# Reshaping a nanobody interface with ribonuclease P protein component 1

The starting design was a nanobody that rested all three CDR loops against ribonuclease P protein component 1 from Candidatus Bathyarchaeota.

Target sequence: MKVTPDIIRHEFIGVKGKIAESPHQSYVGICGEVIDETKNTFTILHKGKAKSVVKKSAIFDFKFSGGTIVEIDGKLLVGRPEDRLKKTLKRLW

Starting nanobody: QLQLVESGGGLVQAGGSMRLSCAASRNLIFMEMGWHRQAPGKQRELVAKIVFGKIKYADSVKGRFTISRDNTKNTVYLQMNSLKVEDTAVYYCAAQHIFTGPEYWGQGTQVTVSS

In silico complex, binder last:
Amino acid sequence: MKVTPDIIRHEFIGVKGKIAESPHQSYVGICGEVIDETKNTFTILHKGKAKSVVKKSAIFDFKFSGGTIVEIDGKLLVGRPEDRLKKTLKRLW
Amino acid sequence: QLQLVESGGGLVQAGGSMRLSCAASRNLIFMEMGWHRQAPGKQRELVAKIVFGKIKYADSVKGRFTISRDNTKNTVYLQMNSLKVEDTAVYYCAAQHIFTGPEYWGQGTQVTVSS
Repeated sequence: MKVTPDIIRHEFIGVKGKIAESPHQSYVGICGEVIDETKNTFTILHKGKAKSVVKKSAIFDFKFSGGTIVEIDGKLLVGRPEDRLKKTLKRLW
Repeated sequence: QLQLVESGGGLVQAGGSMRLSCAASRNLIFMEMGWHRQAPGKQRELVAKIVFGKIKYADSVKGRFTISRDNTKNTVYLQMNSLKVEDTAVYYCAAQHIFTGPEYWGQGTQVTVSS
């Protein structure tokens, strides 16, 4: 997937990511492939174990095609994929 | 840790042009990027900001300044045309996660416009 703003209009299942920042200490160090996604959560396969992460409680580093690492605030990833870029743009100034 | 480095400042005559650059240490496509300036004795003020191609300018620079992104990733520019003495300031690159205030700042670059 090429890195454009439209990447948040798609599901993140299969994308490799890690938690860059979180106020939750239990999230620190979680790294792996996203194996499931709901409106409010990712499930990340971390060291062979499924870890559920609340999207809005973390800033993520995701690795995309070409090796590009994109840092995304999980608040942008809440909700249905097809709606979240538009929703984000409507909340801007 | 995100690092921002400004360049391109200096001395220019009124009516002239100058291009500022801000190099970032990682991809910022989902961050709001902006330019702020601080003239001597004044508070820092927004000049221009950009996220997802959405752009806002301060009224004092509309039509004269253009914020843009480089085709190579991780660099944001401020093209300043028709410069005025009142544009003299230290210019700062800033970045923030969306829905926050500016979180990351460059060191600043001096722009001096002489009459």

Residues are numbered sequentially along each chain, without an antibody scheme. In CDR1, Phe30 sat in a hydrophobic patch formed by the target's Pro5, Ile7, Ile8, Val70, Ile72 and Leu76. CDR2 gathered around the target's C-terminal Leu92 and Trp93, while CDR3 lay across target Ile59, Glu71 and Leu76. All structures and effects were computed, and none was confirmed by experiment. Each variant was built on the baseline, the best design up to that point, and compared with it.

## 1. V51A + I98L + T100R

Val51 in CDR2 touched target Leu92 and Trp93; in CDR3, Ile98 touched target Leu76 and Thr100 had no stable partner. The modelled interface improved, and this variant became the baseline. Ala51 kept only target Leu92, which Leu98 now also reached. Arg100 formed a salt bridge with target Asp73, which may have outweighed repulsion from nearby target Lys75.

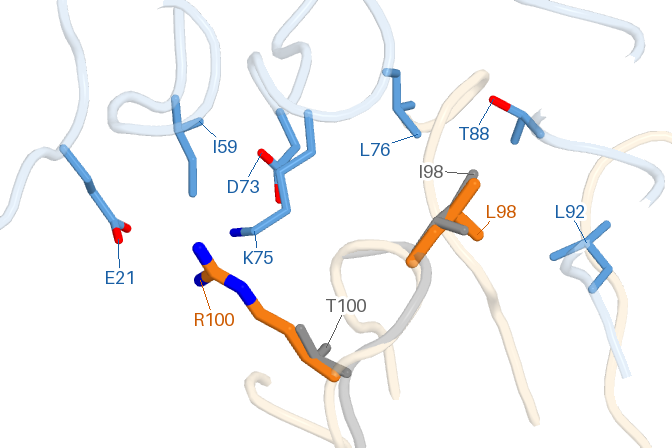
I98L + T100R near target Asp73, Lys75, Leu76 and Leu92, with old side chains gray, new ones orange and target residues blue. In every panel, a dashed line is a polar contact in that particular model; the discussion ignores those that don't recur across predictions.

## 2. I29R + K49S + F52L + F99L

Ile29 lay along target Val3, Thr4 and Pro5, and Lys49 against target Trp93. Phe52 linked target Pro5 to the C-terminal region, where Phe99 also rested. Predicted affinity fell sharply, and no reliable pose emerged. Placing a charge on a largely nonpolar surface while shrinking the other side chains probably weakened packing.

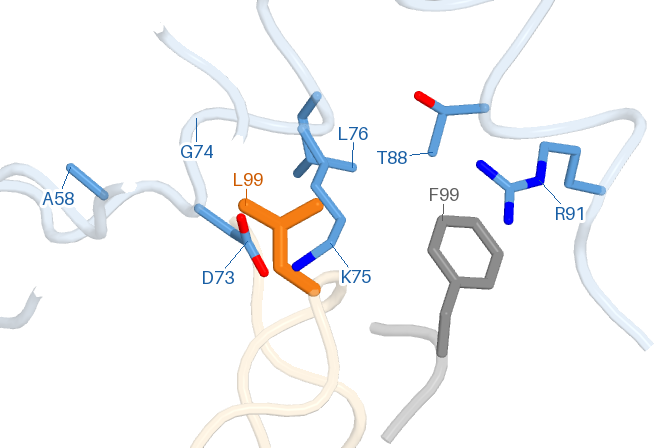
F99L overlaid on the baseline pose, near target Leu76, Thr88 and Arg91.

## 3. R26Y + K49V

Arg26 in CDR1 formed salt bridges with target Asp61 and Glu71, and Lys49 leaned on target Trp93. The predicted effect was strongly negative. Tyr26 touched target Asp61 and Ile69 but offered no complementary charge. Val49 lost target Trp93, as did binder Lys56, suggesting damage at both ends of the interface.

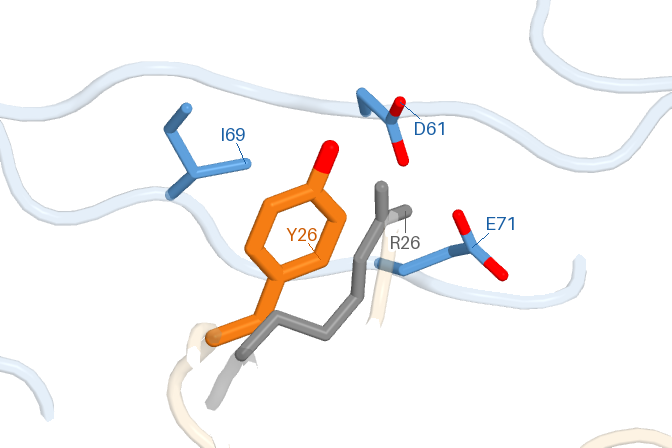
R26Y beside target Asp61, Ile69 and Glu71.

## 4. F30Y + K54R + R100K

Phe30 occupied the hydrophobic patch, Lys54 touched target Leu92 and Trp93, and Arg100 paired with target Asp73. By the model, this variant was less likely to bind. Tyr30 added hydrogen bonds to the target backbone and Arg54 preserved its packing, but Lys100 found no partner and binder Arg26 lost its bridge to target Glu71. The lost salt bridges may have outweighed the gains.

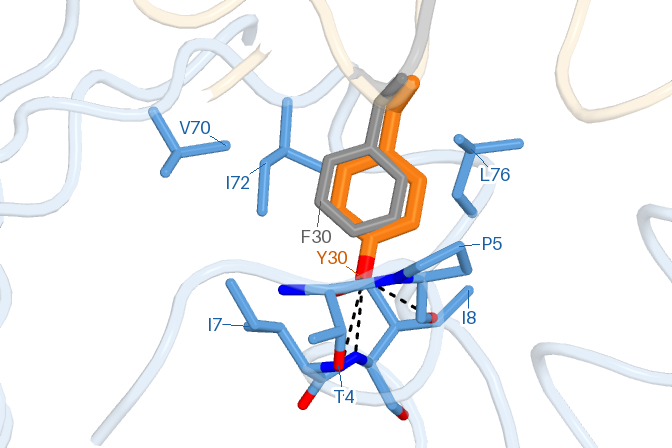
F30Y among target Pro5, Ile7, Ile8, Val70 and Ile72.

## 5. I29L + K54G + H97A + F99G

Ile29 contacted the target's N-terminal segment, Lys54 and Phe99 its C-terminal tail, and His97 its Ile59 and Glu71. The modelled interface deteriorated severely. The nanobody could not be placed with confidence, perhaps because so much side-chain surface disappeared from CDR2 and CDR3 together.

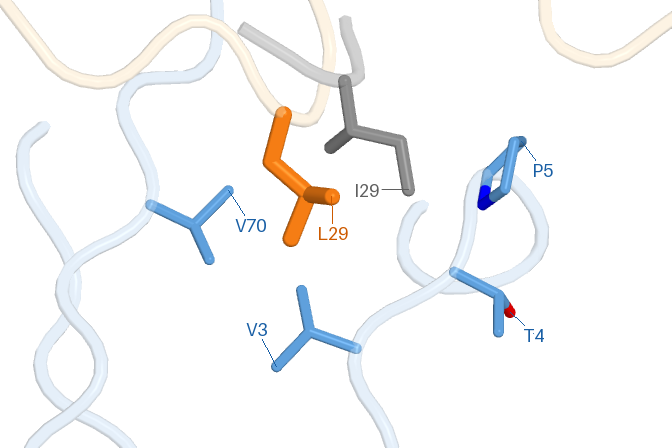
I29L near target Val3, Thr4, Pro5 and Val70.

## 6. M31Y + H97L

Met31 in CDR1 had no lasting contact, while His97 rested on target Ile59 and Glu71. Predicted affinity rose, and both mutations were carried forward. Tyr31 hydrogen-bonded to target Glu71, and Leu97 kept the histidine's partners while adding target Asp73. This strand plausibly suited a hydroxyl donor for its carboxylate and a nonpolar neighbour, although neither mutation was tested alone.

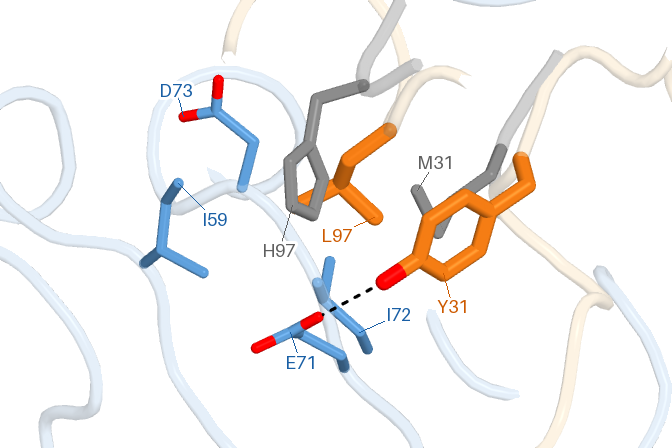
M31Y + H97L against target Ile59, Glu71 and Asp73.

## 7. I29L + E32P + F99G

Ile29 met the target's N-terminal segment, Glu32 hydrogen-bonded to its Trp93, and Phe99 covered its Leu76, Thr88, Arg91 and Leu92. The model judged binding far less likely and gave no dependable pose. Proline lacks glutamate's carboxylate and constrains the backbone, so it may have disturbed the end of CDR1.

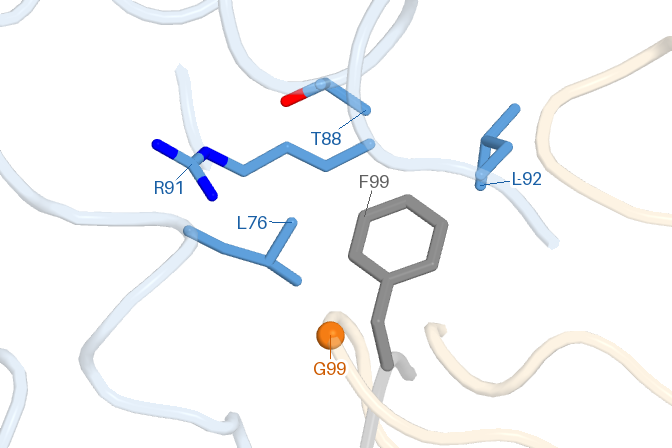
F99G beside target Leu76, Thr88, Arg91 and Leu92.

## 8. F30L + L97I + L98V + F99Y

Phe30 filled the hydrophobic patch, while Leu97, Leu98 and Phe99 spanned the target from Ile59 to Leu92. The predicted effect was large and negative, leaving the pose uncertain. Although chemically conservative, the mutations may have underfilled the patch and stiffened CDR3 with β-branched residues.

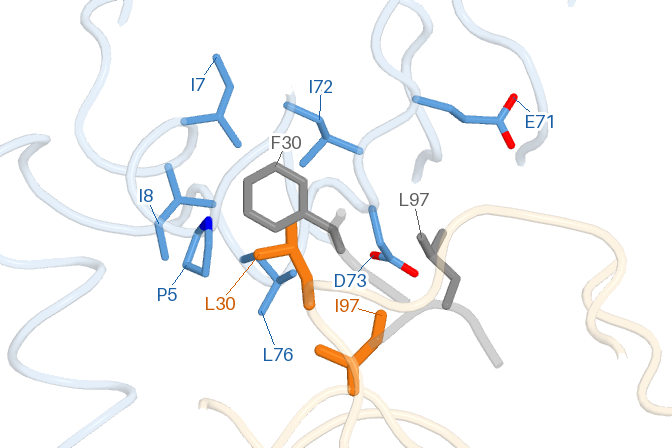
F30L + L97I near target Pro5, Ile8, Glu71 and Asp73.

## 9. N27K + Y31F + L97R + Y104R

Asn27 and Tyr104 only grazed the target, whereas Tyr31 and Leu97 both engaged its Glu71. Predicted affinity fell. Lys27 touched target Thr68, Arg104 had no partner, and Arg97 gained salt bridges with target Glu21 and Glu71. These apparently did not compensate for losing Tyr31's hydrogen bond and Leu97's packing against target Asp73.

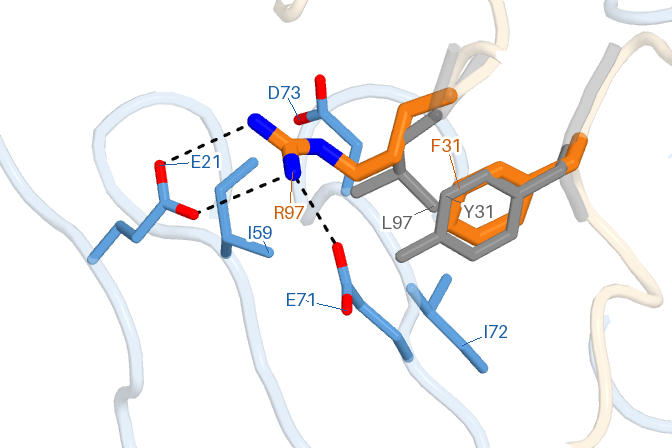
Y31F + L97R near target Glu21, Ile59, Glu71 and Asp73.

## 10. E32T + L97D

Glu32 held target Trp93, and Leu97 lay against target Ile59, Glu71 and Asp73. The modelled interface deteriorated so far that no trustworthy pose remained. Asp97 would have brought negative charge to an acidic surface, making repulsion a likely contributor, while Thr32 may have been too short to reach the tryptophan.

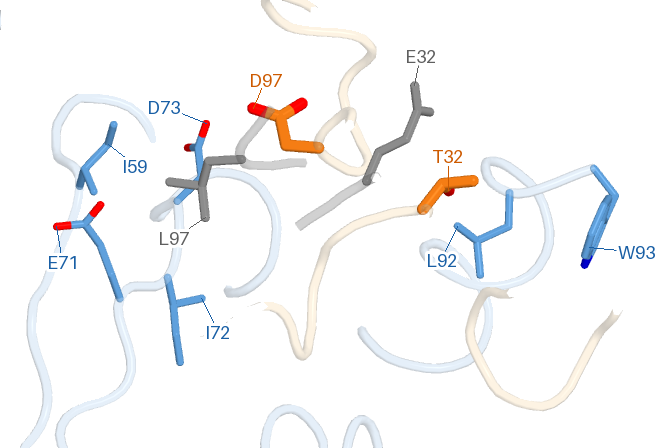
E32T + L97D with target Glu71, Asp73 and Trp93.

## 11. E32D + K54G + F99G

Glu32 and Lys54 both hydrogen-bonded to target Trp93, and Phe99 lay between target Leu76 and the tail. Predicted affinity dropped steeply, and the binding geometry was unresolved. Shortening both hydrogen-bonding partners may have loosened the hold on the terminal tryptophan.

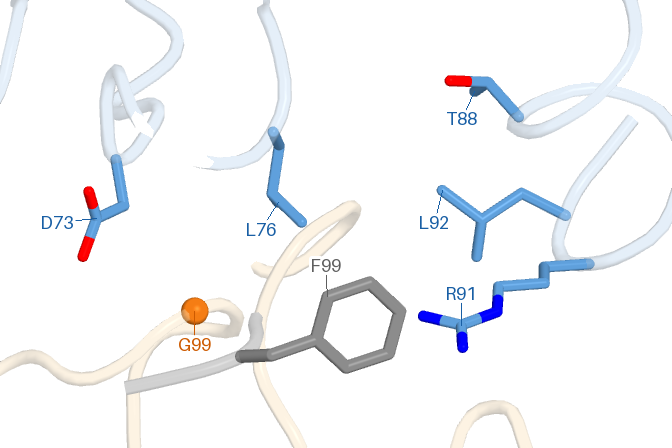
F99G near target Asp73, Leu76, Thr88 and Leu92.

## 12. I29V + K49A + F52T

Ile29 touched the target's N-terminal segment, Lys49 its Trp93, and Phe52 its Pro5, Thr88 and Leu89. This variant was much less likely to bind, by the model. Val29 and Ala49 kept their partners in a shifted pose, but Thr52 reached only target Pro5, and hydrogen bonds to target Trp93 disappeared. The larger CDR2 side chains had probably braced the orientation.

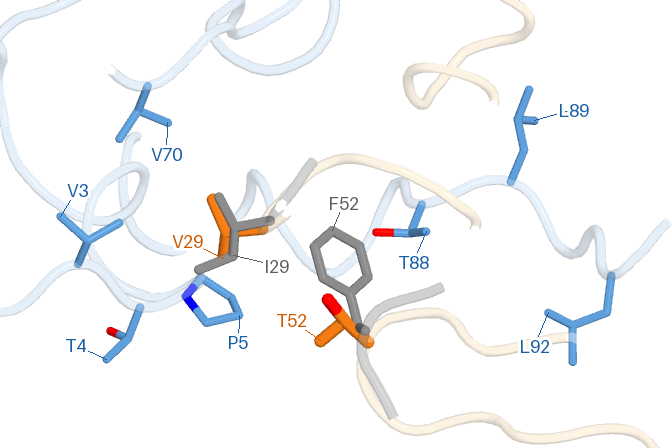
I29V + F52T near target Val3, Pro5, Thr88 and Leu89.

## 13. I29L + I55T + F99G + P102R

Ile29 and Phe99 held the contacts already described, Ile55 in CDR2 brushed target Trp93, and Pro102 in CDR3 had no regular partner. The predicted effect was positive, making this the new baseline. Leu29 additionally reached target Val70, Thr55 stayed peripheral, and Arg102 formed a salt bridge with target Glu21. The backbones of Gly99 and Arg100 hydrogen-bonded to target Lys75 and Asp73, respectively, suggesting that CDR3 had traded aromatic packing for a closer polar fit. The earlier losses involving I29L or F99G therefore probably depended on the accompanying mutations.

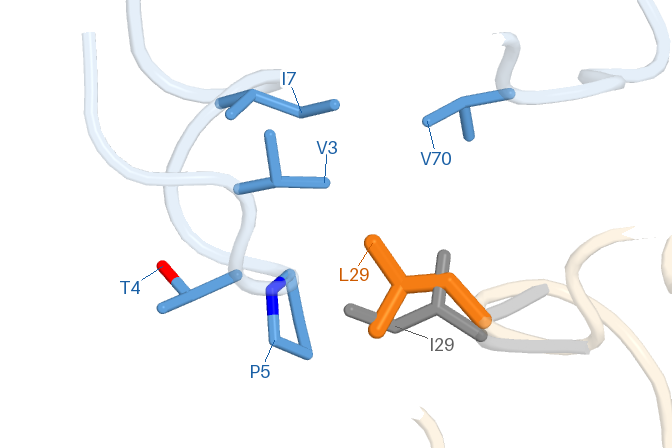
I29L against target Val3, Thr4, Pro5 and Val70.

## 14. N27L + L29Y + F30L

In CDR1, Asn27 skimmed the target strand around Ile69, while Leu29 and Phe30 shared target Pro5 and Val70. A large fall in predicted affinity followed, with no credible pose. Tyr29 may have crowded the edge of the hydrophobic patch while Leu30 underfilled its centre.

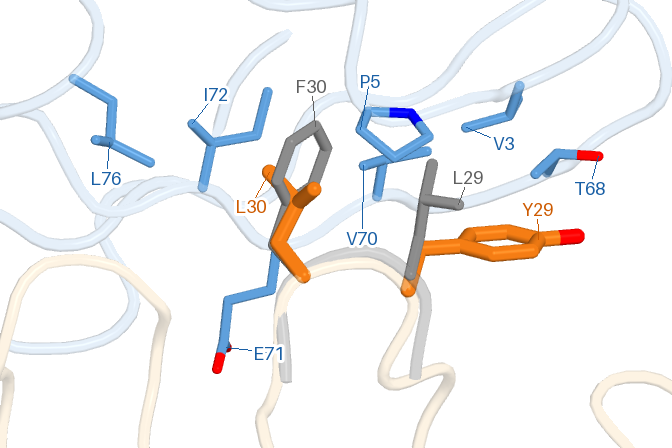
L29Y + F30L near target Val3, Pro5, Val70 and Ile72.

## 15. R26Y + K49Q + A51Y + L97M

Arg26 paired with target Asp61 and Glu71, Lys49 and Ala51 contacted the tail, and Leu97 touched target Ile59, Glu71 and Asp73. The modelled interface deteriorated greatly, and the pose moved. Tyr26 formed no salt bridges, Gln49 retained target Trp93, and Met97 lost target Asp73. Tyr51 now met target Leu89 and Arg91, and its bulk possibly displaced CDR2.

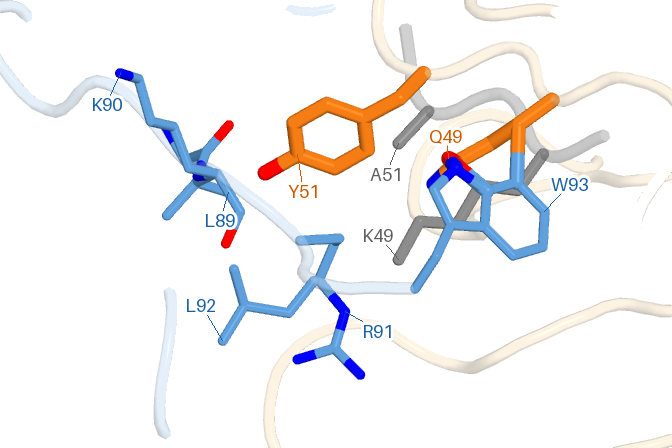
K49Q + A51Y beside target Leu89, Arg91, Leu92 and Trp93.

## 16. F30L + Y31W + R102S

Phe30 sat in the hydrophobic patch, Tyr31 bonded to target Glu71, and Arg102 paired with target Glu21. Binding became far less likely in the model. Leu30 no longer reached target Pro5 or Ile7, and neither Trp31 nor Ser102 made persistent contact, so packing and polar losses probably compounded each other.

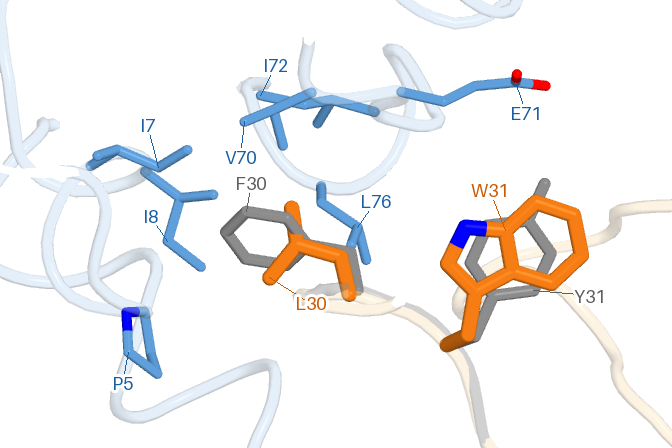
F30L + Y31W near target Pro5, Ile7, Ile8 and Glu71.

## 17. L29Q + F30M + L98K

Leu29 and Phe30 covered the nonpolar surface around target Pro5 and Val70, while Leu98 made only glancing contacts. The predicted effect was strongly negative, and the nanobody's placement was unclear. A polar glutamine and a flexible methionine were presumably a poorer match for that surface.

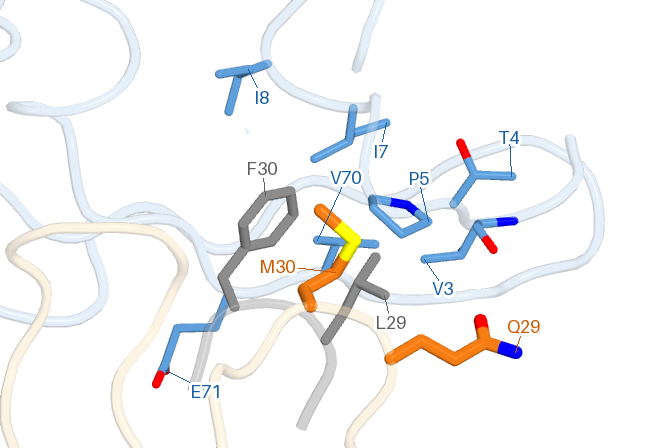
L29Q + F30M near target Val3, Pro5, Ile8 and Val70.

## 18. A51V + K54N + G101S

Ala51 and Lys54 touched target Leu92 and Trp93, while Gly101 had no consistent contact. Predicted affinity declined. Val51 kept both partners and Ser101 gained none, but Asn54 lost target Leu92 and the hydrogen bond to the Trp93 backbone. Asparagine's shorter reach may have contributed, although CDR3 contacts also changed.

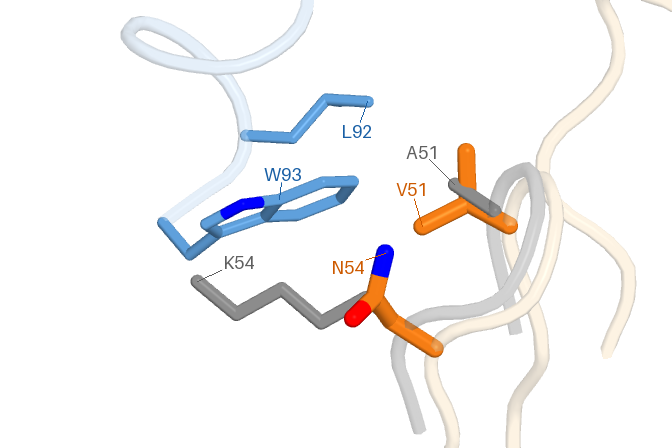
A51V + K54N beside target Leu92 and Trp93.

## 19. F30M + K49Y

Phe30 was seated in the hydrophobic patch and Lys49 flanked target Trp93. The modelled interface deteriorated sharply. Met30 only skimmed the patch, and although Tyr49 touched target Arg91 and Trp93, its CDR2 neighbours lost target Thr88 and Leu92. Poor filling at one site and crowding at the other could account for this.

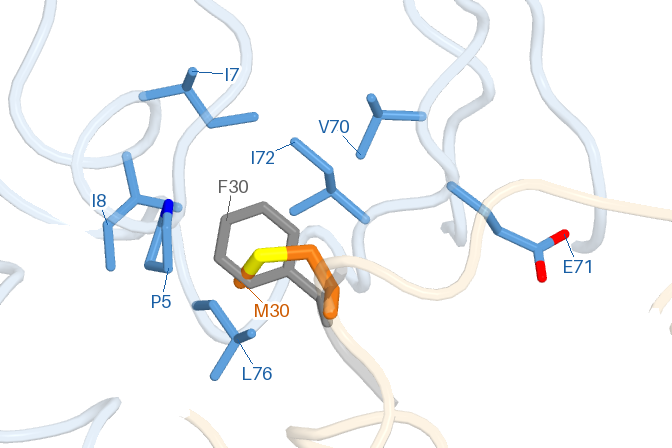
F30M among target Pro5, Ile8, Val70, Ile72 and Leu76.

## The final design and the target's preferences

Variant 13 was the best overall, carrying I29L + M31Y + V51A + I55T + H97L + I98L + F99G + T100R + P102R. Its interface was predicted with confidence, and by the model it was far more likely to bind than the starting design.

Final nanobody: QLQLVESGGGLVQAGGSMRLSCAASRNLLFYEMGWHRQAPGKQRELVAKIAFGKTKYADSVKGRFTISRDNTKNTVYLQMNSLKVEDTAVYYCAAQLLGRGREYWGQGTQVTVSS

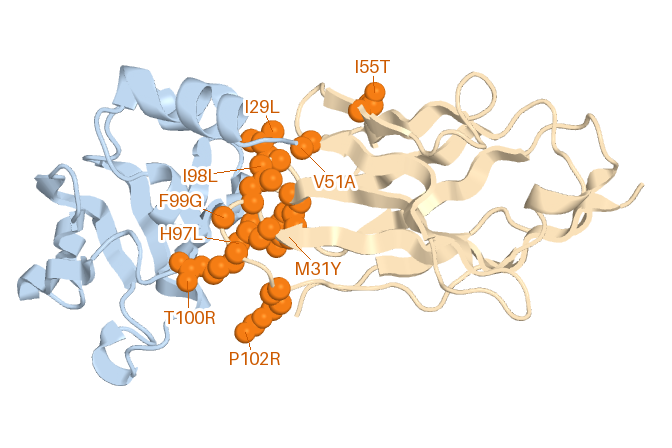
The final complex, with the target pale blue, the binder pale orange and side chains that differ from the start as orange spheres.

Because mutations always came in groups, preferences at single positions remained inferences. In CDR1, the predictions favoured Phe30 in the target's hydrophobic patch, with an aliphatic residue such as Leu29 beside it. Around the target's tail they favoured Glu32, the long Lys49 and Lys54, a small residue at position 51 and an aromatic Phe52.

Along the target's acidic strands, the predictions favoured positive charges and hydrogen-bond donors: Arg26 for target Asp61 and Glu71, Tyr31 for target Glu71, Arg100 for target Asp73 and Arg102 for target Glu21. Binder Leu97 supplied packing among them, and glycine suited position 99 in the final loop. They weighed against replacing the binder's Phe30, putting polar or aromatic residues at its position 29 or an acid at 97, removing its salt-bridging arginines, and shortening the glutamate and lysines that surrounded target Trp93.